# Fitting a Helical Minibinder to a Pseudoalteromonas Porin

A lone methionine lay among the alanines, valines and isoleucines of the binding site on this Pseudoalteromonas porin, offering a flexible, nonpolar side chain on a surface of strands and loops. A minibinder of 90 residues met that surface through its first, second and fourth helices. All structures and binding effects described here were computed, not measured.

Target sequence: MNSTVKLAACLSLALVSSNCFAQSKDYVEIGYGKISIKELSEIKPTGIALSAKKSFDQFYLQGTYIISSDKNSQQNDIASGVGARIIETKVDTDWKQFTLLVGHEFQLSEQSSLDLYGGYSRLKLQMDATAEVEYIINGEYRYRNEIDVSANNDADLYHLELAYARSVDSFDARAGIGFERINGEEGESSFVYLAEIGYHFTDHISANLNYRNADVYNNVGFNLRYSF

Starting binder sequence: SIYKVMIFIFTKAIKKSHGPVPLEILAALFILVDKLASDKSMSDEKILEALDIIEDKLDDLEDDDDLDDDDKDFLKDLKKQVKQMKKKYQ

Co-folded model of the target and the binder:
């Protein structure tokens, strides 16, 4: 089906459904978020998120890009029996993630819907540790050395989720559950849950606060959305 | 503390290493593990896992003919302390 026929079909459906439930609008979104890592709770990368959603006849596509970082440094005095001590530590963490979702919204009423979607994410997690160590050799000589160690925890993530959404006046609420498969060093599947609340300032401009928990990590975010 | 994150980074990098790991890195990892073990902020299982990694890489370094006498002495002392600590947490 060519683009002209698709456009005509979309316009015809919009005209026929002028008094019916509308699908969610296409949008672009910019936000700020914080990521918490369950087993590394001392770091909480923060940064920007960009999202865009485009609806087609029978499905939608949504892309999200997250760029976040954490910088943490500490003066120390960690002595040991091996003639060395750590006098300064630093950890830098970069979390970059692209997500592509494909989904379909089922309208339940004028104010409620079910949203079934699956997707893929590429996670690039770069972590850099620096330690300044002071050595005492044979009880007489001291010198300092800076140690730099890096770890790269790249992963492919696969998502399958179901969300319920409800609107009341200018407010939106959304809650969902699902599963996420992490294909890294060891394959893991995690239960996902999410919640979102939103407020519409106008027909086109809204804000939302969202939370998604995939067990081994979670993300809280605040977004500004422009709906077309 | 960020020490847990540093141990994670160190051990992950060491596991991916295909060659010898510098003695300084192994010493720093031991100091971090010893600190968290003393603070009871690390499980016995994780302590033993980290100590096994350190000991294996120290064994690899022990065969290196390029170590000077001071480094050889430090390596032997570090290896002794790793072994003593492993006995404590078995």

A script chose the mutations, making each set in the template, the best binder up to that point.

## Design 1

The mutations p.Glu24Gln and p.Leu32Tyr altered helix 2, and p.Leu78Thr altered helix 4. On the target, the glutamate had touched Tyr135 and Ile147, the first leucine Ile86, and the second, faintly, Val82.

Together they rendered the binder stickier in the prediction, and this design became the template. The tyrosine spread across target Ile78, Ile86, Thr89 and Ala131 and hydrogen-bonded to Thr89; the glutamine kept Ile147, and the threonine settled on Val82. A ring bearing a hydroxyl plausibly suited this largely nonpolar patch, although its contribution was not isolated.

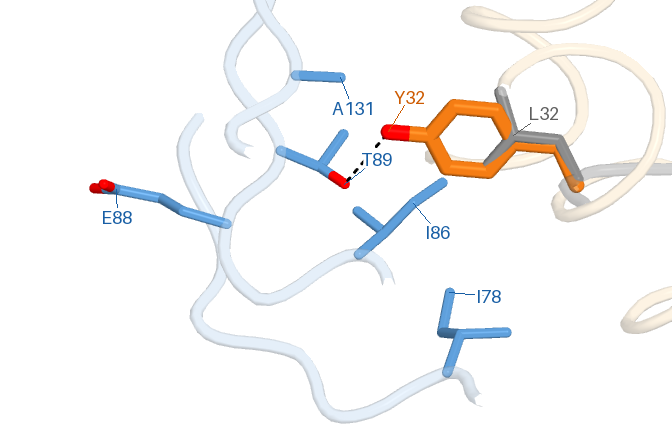
The p.Leu32Tyr mutation, with the old side chain gray, the new one orange, and target Ile78, Ile86, Glu88, Thr89 and Ala131 blue. Only one of the repeated predictions is pictured each time, with dashes for its possible hydrogen bonds; some don't hold up in repeat predictions, and the text doesn't count them.

## Design 2

Helix 1 received p.Val5Asn and p.Phe10Leu, and helix 4 p.Asp70Ser. The valine had rested against target Leu40, Ile43 and Val91, and the phenylalanine against Ile147 and Val149; the aspartate had no lasting partner.

For this trio, the predicted binding verdict was strongly unfavorable. The asparagine bonded to the target's Ser41 backbone but lost Val91, the leucine lost Ile147, and the serine stayed unengaged. The new hydrogen bond probably could not repay the lost nonpolar packing.

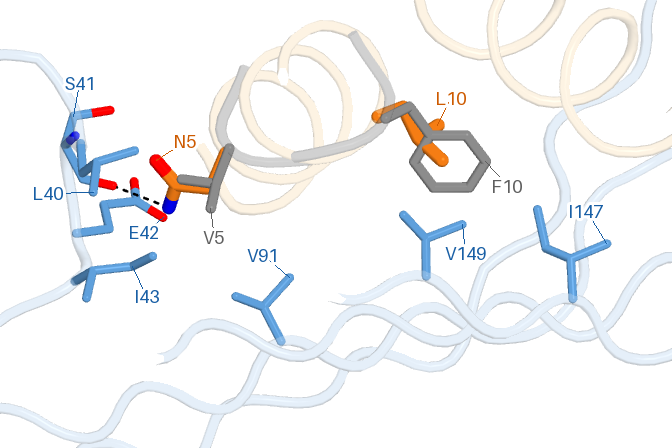
The p.Val5Asn and p.Phe10Leu mutations beside target Leu40, Ser41, Ile43, Val91, Ile147 and Val149.

## Design 3

This design combined p.Tyr3Lys, p.Ile9Val and p.Phe10Leu in helix 1. The tyrosine had hydrogen-bonded to target Gln74 and Asn76, the isoleucine had nestled among Val91, Met127, Ala129, Val149 and Ser150, and the phenylalanine had covered Ile147 and Val149.

The computed verdict was an impaired binder. Although the lysine formed a salt bridge with target Asp77, the valine lost Val91 and the leucine Ile147. Shrinking neighboring hydrophobic side chains likely loosened the fit.

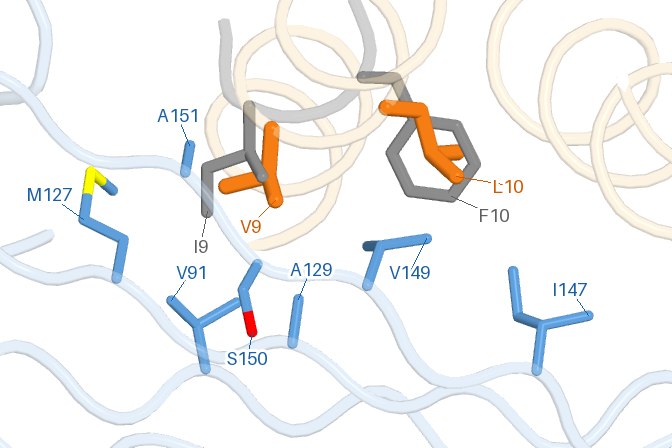
The p.Ile9Val and p.Phe10Leu mutations with target Val91, Met127, Ala129, Ile147 and Val149.

## Design 4

Here p.Tyr3Gln and p.Met6Thr in helix 1 accompanied p.Tyr32Glu in helix 2. Binder Tyr3 had engaged target Gln74, Asn76 and Ile78; the methionine had covered Thr89, Val91 and Ala129; and binder Tyr32 had occupied the patch around target Ile86.

These changes left the modelled binder far less sticky. No reliable bound arrangement emerged, so new contacts could not be assigned. One possible cause was the cost of bringing a carboxylate against isoleucines.

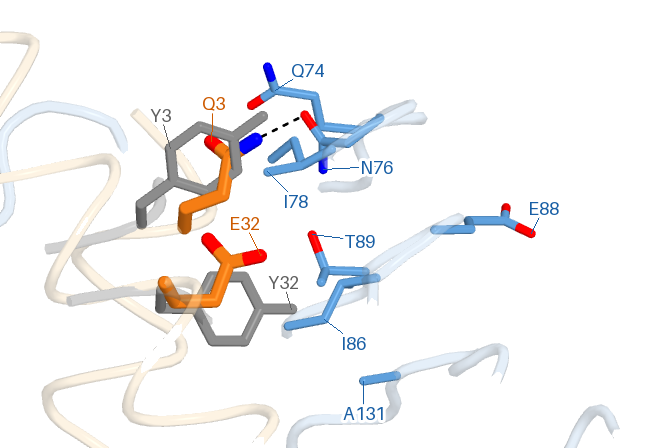
The p.Tyr32Glu and p.Tyr3Gln mutations with target Gln74, Asn76, Ile78, Ile86 and Thr89.

## Design 5

The mutations p.Met6Ala, p.Ala13Gly and p.Ile25Val trimmed side chains in helices 1 and 2. The methionine had lain across target Thr89, Val91 and Ala129, the alanine had grazed Val149 and Ser150, and the isoleucine had met Val149.

Taken together, their predicted effect on binding was neutral, and the template stood. The new alanine and glycine only skimmed the target, while the valine reached Ile147. The methionine's bulk appeared dispensable in this combination.

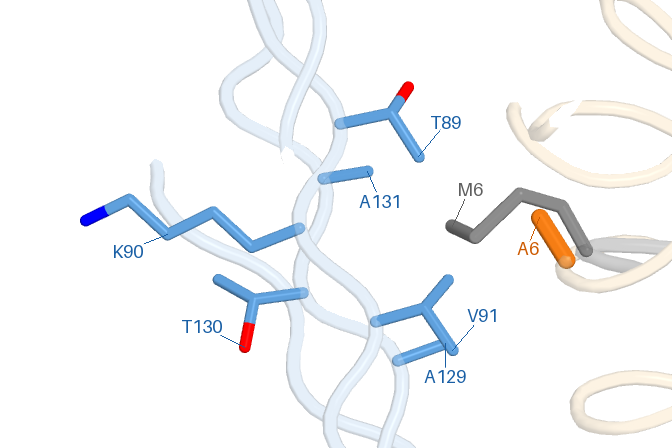
The p.Met6Ala mutation near target Thr89, Val91 and Ala129.

## Design 6

In helix 1, p.Ile9Met and p.Lys12Gln joined helix 2's p.Ile25Val. Binder Ile9 had spanned the patch around target Met127, the lysine had touched Ala151 and hydrogen-bonded to Asn153, and binder Ile25 had leaned on target Val149.

This variant was predicted to be a poorer binder. The methionine gained target Asp128 and Ala151 but lost Val91, the glutamine disengaged, and the valine shifted to Ile147. Shape may have mattered more than reach at binder position 9.

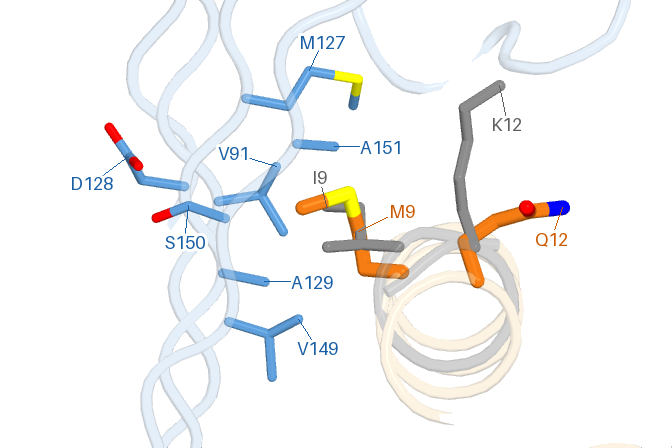
The p.Ile9Met and p.Lys12Gln mutations with target Val91, Met127, Asp128 and Ala151.

## Design 7

The set comprised p.Ile9Ser in helix 1 with p.Gln24Trp and p.Phe30Tyr in helix 2. The original residues had contacted the target's Met127 patch, Ile147 and Val82, respectively.

The mutations made the binder much less sticky in the model. The serine scarcely reached its patch, the tryptophan moved to target Tyr135, and the tyrosine retained Val82. Replacing a well-packed isoleucine with a small polar group was a likely liability.

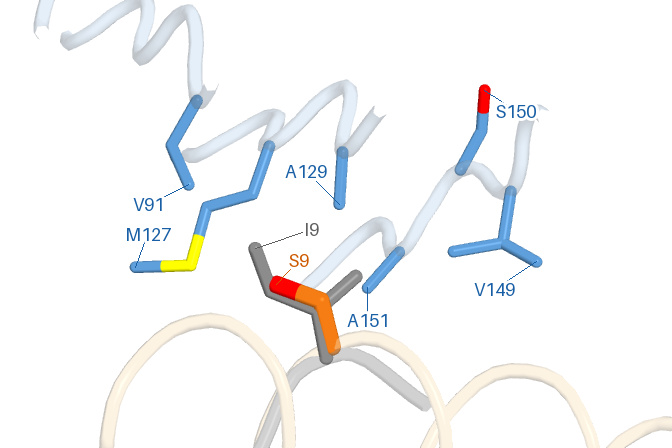
The p.Ile9Ser mutation among target Val91, Met127, Ala129 and Val149.

## Design 8

Helix 1 took p.Tyr3Asp, p.Val5Thr and p.Lys12Gln. On the target, the tyrosine had met Gln74, Asn76 and Ile78; the valine Leu40, Ile43 and Val91; and the lysine Ala151 and Asn153.

The computed binding verdict was neutral, leaving the template unchanged. The aspartate kept a hydrogen bond to target Gln74, and the glutamine made only glancing contact. Threonine preserved all the valine's partners, probably because it shares that small, branched shape.

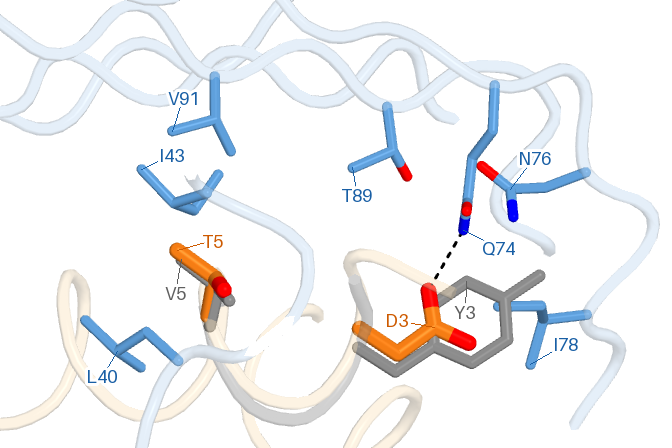
The p.Val5Thr and p.Tyr3Asp mutations beside target Leu40, Ile43, Gln74, Asn76 and Val91.

## Design 9

This design introduced p.Ala13Lys and p.Lys16Trp in helix 1 and p.Lys35Glu in helix 2. The alanine had brushed target Val149 and Ser150, the first lysine had hydrogen-bonded to the Asn152 backbone, and the second had touched Ile78.

The prediction described a severely impaired binder. The new lysine met target Val149, the tryptophan traded the backbone bond for packing against Glu185, and the glutamate kept Ile78. Binder Ile9 lost target Val91, suggesting that added bulk had displaced helix 1.

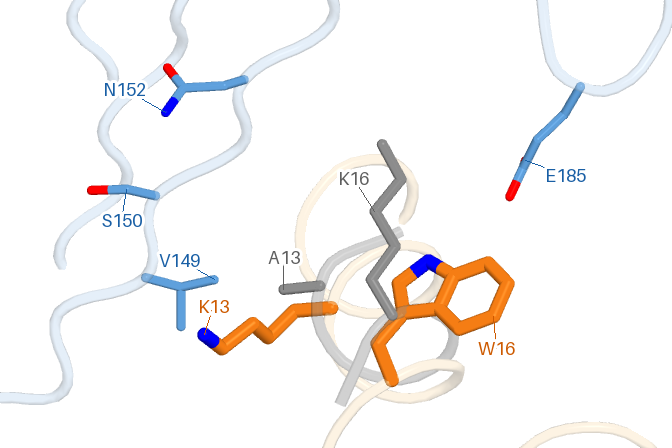
The p.Lys16Trp and p.Ala13Lys mutations with target Val149, Ser150, Asn152 and Glu185.

## Design 10

Helix 1 carried p.Met6Val and p.Ala13Leu, and helix 4 p.Gln81Asn. The methionine had covered target Thr89, Val91 and Ala129, the alanine had grazed Val149 and Ser150, and the glutamine had met Gly81 and Val82.

Predicted stickiness fell sharply. The valine retained only target Ala129, the leucine pressed on Val149, and the asparagine bonded to the Gly81 backbone. Binder Ile9 and Phe10 both lost contacts, consistent with crowding at position 13.

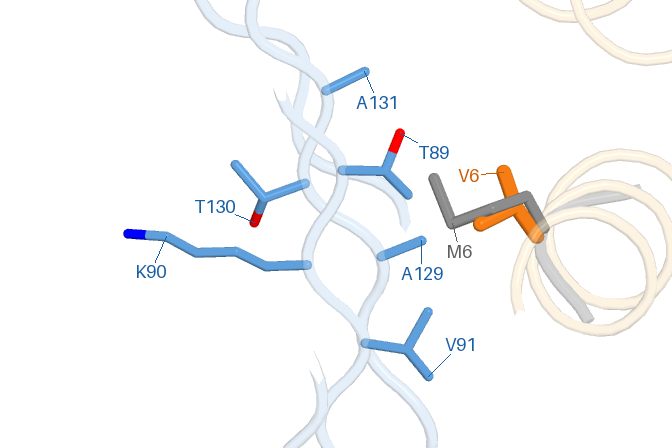
The p.Met6Val mutation beside target Thr89, Val91 and Ala129.

## Design 11

The mutations were p.Ile2Leu and p.Phe10Arg in helix 1 and p.Ala28Thr in helix 2. On the target, the isoleucine had touched Asn72, Gln74, Thr89 and Val91; the phenylalanine Ile147 and Val149; and the alanine, lightly, Ile86 and Ile147.

For this combination, the modelled verdict was highly unfavorable. The leucine gained a backbone hydrogen bond with target Gln74, the arginine kept only Val149, and the threonine reached Tyr135. Charge on a hydrophobic patch was a plausible penalty.

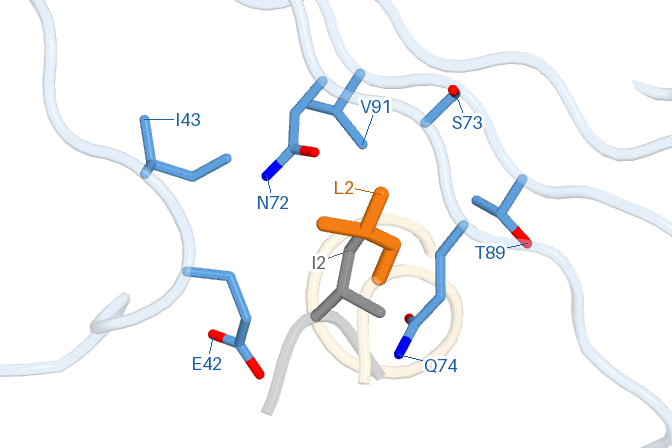
The p.Ile2Leu mutation near target Asn72, Ser73, Gln74, Thr89 and Val91.

## Design 12

Here p.Val5Leu and p.Ala13Leu in helix 1 came with p.Phe74Asn in helix 4. The valine had fitted against target Leu40, Ile43 and Val91, the alanine had skimmed Val149 and Ser150, and the phenylalanine had touched Val82.

The computed result was a much weaker binder. The leucines added packing against target Glu42 and Val149, respectively, while the asparagine lost contact. Binder Phe10 also slipped from target Ile147, so crowding and the missing helix 4 ring may both have contributed.

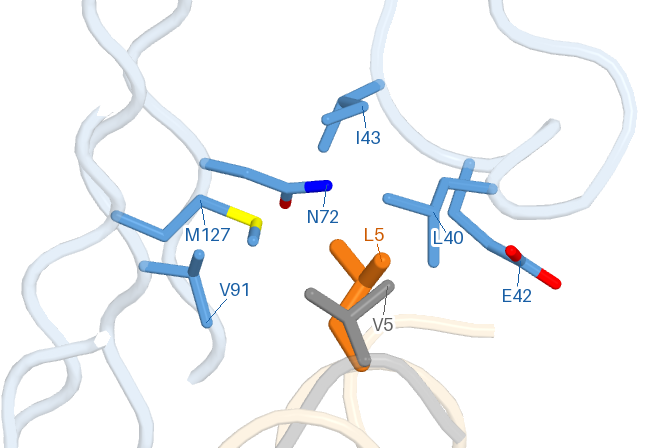
The p.Val5Leu mutation with target Leu40, Glu42, Ile43 and Val91.

## Design 13

This design paired helix 1's p.Phe10Thr with p.Gln24Leu and p.Ala28Gly in helix 2. All three original residues had bordered target Ile147, the alanine only loosely, and the phenylalanine had also covered Val149.

The changes rendered the binder far less sticky in the prediction. Threonine and glycine hardly engaged the target, and the leucine turned to its Tyr135. Uncovering target Ile147 offered a reasonable explanation.

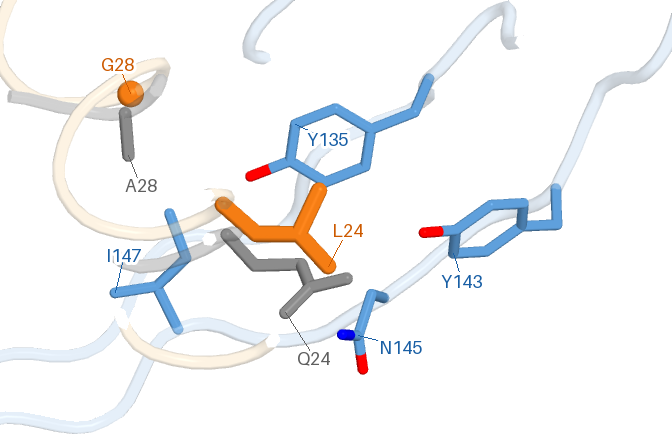
The p.Gln24Leu and p.Ala28Gly mutations beside target Tyr135, Tyr143, Asn145 and Ile147.

## Design 14

The mutations p.Ile2Leu, p.Ile31Val and p.Asp73Glu fell in helices 1, 2 and 4. The first isoleucine had contacted target Asn72, Gln74, Thr89 and Val91, and the second Ile78, Val82, Ala84 and Ile86; the aspartate had no regular partner.

The predicted binding verdict was favorable, and this design became the template. The leucine gained target Ser73 and a backbone hydrogen bond with Gln74, the valine exchanged Val82 for Ala79, and the glutamate grazed Asn138. Binder Gln24 also acquired hydrogen bonds to target Tyr135 and Tyr143. A subtle reseating may have helped, but no single mutation could be credited.

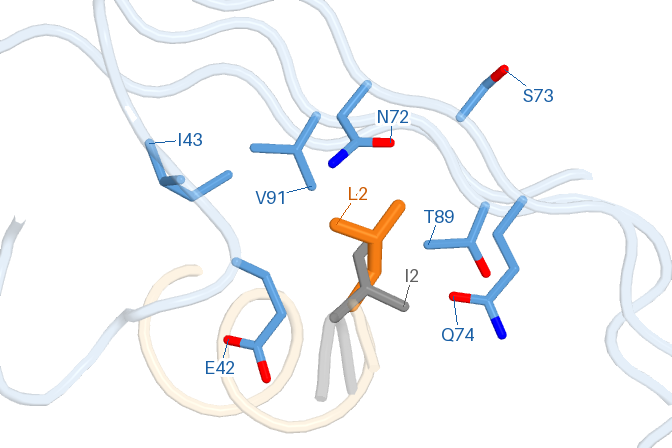
The p.Ile2Leu mutation with target Asn72, Ser73, Gln74, Thr89 and Val91.

## Design 15

Hydroxyl groups arrived through p.Val5Thr and p.Phe8Tyr in helix 1 and p.Phe30Tyr in helix 2. The valine had touched target Leu40, Ile43 and Val91, the first phenylalanine Leu40 and Met127, and the second Ser80 and Val82.

The variant was computed to be an equivalent binder and was not carried forward. All those contacts persisted, and binder Tyr8 added a hydrogen bond to target Asn153. That bond perhaps merely replaced one to water.

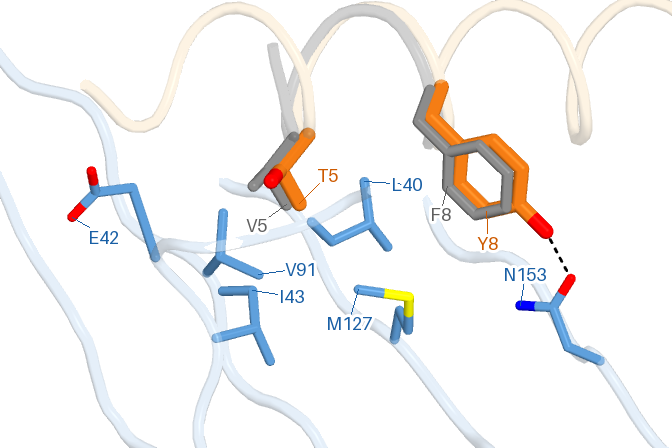
The p.Val5Thr and p.Phe8Tyr mutations near target Leu40, Ile43, Val91, Met127 and Asn153.

## Design 16

Helix 1 received p.Phe8Trp and p.Ala13Thr, and helix 2 p.Ala28Ile. The phenylalanine had rested on target Leu40 and Met127, while the alanines had lightly touched the regions around Val149 and Ile147, respectively.

These mutations left the modelled binder much less sticky. The tryptophan added target Asn153, the threonine bonded to the Ser150 backbone, and the isoleucine met Val133 and Ile147. Yet binder Ile9 and Phe10 shed contacts, and binder Lys16 lost its salt bridge to target Glu185. The larger groups probably wedged the surfaces apart.

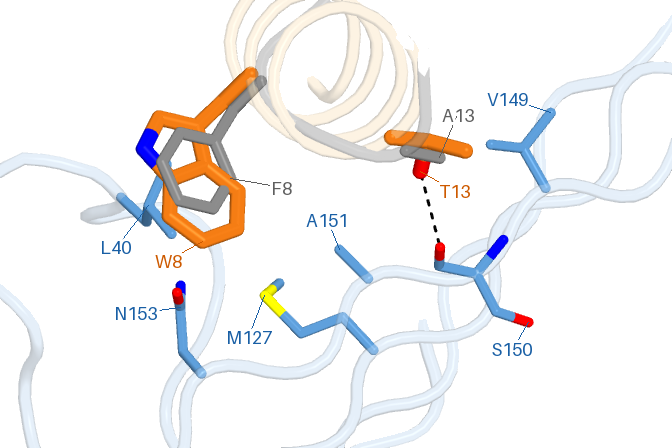
The p.Phe8Trp and p.Ala13Thr mutations with target Leu40, Met127, Val149, Ser150 and Asn153.

## What the predictions favored

Design 14 was the best predicted binder, differing from the start by p.Ile2Leu, p.Glu24Gln, p.Ile31Val, p.Leu32Tyr, p.Asp73Glu and p.Leu78Thr.

Final binder sequence: SLYKVMIFIFTKAIKKSHGPVPLQILAALFVYVDKLASDKSMSDEKILEALDIIEDKLDDLEDDDDLDDDDKEFLKDTKKQVKQMKKKYQ

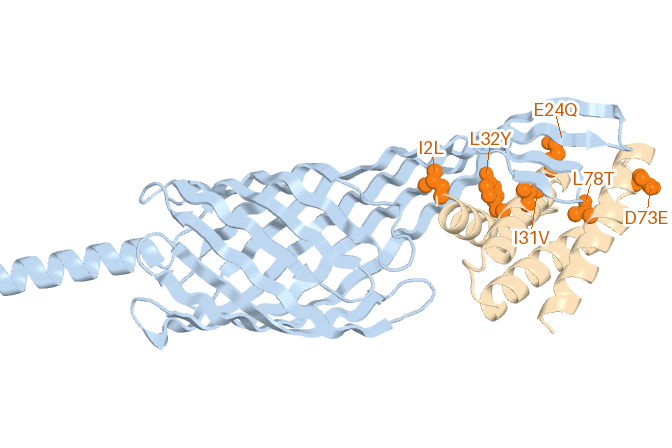
The final complex, with the target pale blue, the binder pale orange, and side chains that differ from the start as orange spheres.

Because mutations always came in groups, preferences at single positions remained inferences. The predictions favored a hydrophobic center on helix 1, with binder Ile9 over target Val91, Met127 and Ala129, and binder Phe10 over target Ile147 and Val149. On helix 2, they favored Tyr32 against target Ile78, Ile86 and Thr89, a compact aliphatic neighbor at 31, and a hydrogen-bonding Gln24. The best binder also carried leucine at 2, and lysines at 12 and 16 paired with target Glu185.

Binder position 5 suited a small branched residue, valine or threonine, while positions 3, 6, 8, 12, 25 and 30 each tolerated some change. The predictions disfavored designs that replaced Ile9 or Phe10, enlarged Ala13, altered Ala28 in either direction, or put a negative charge at 32, even where new contacts appeared.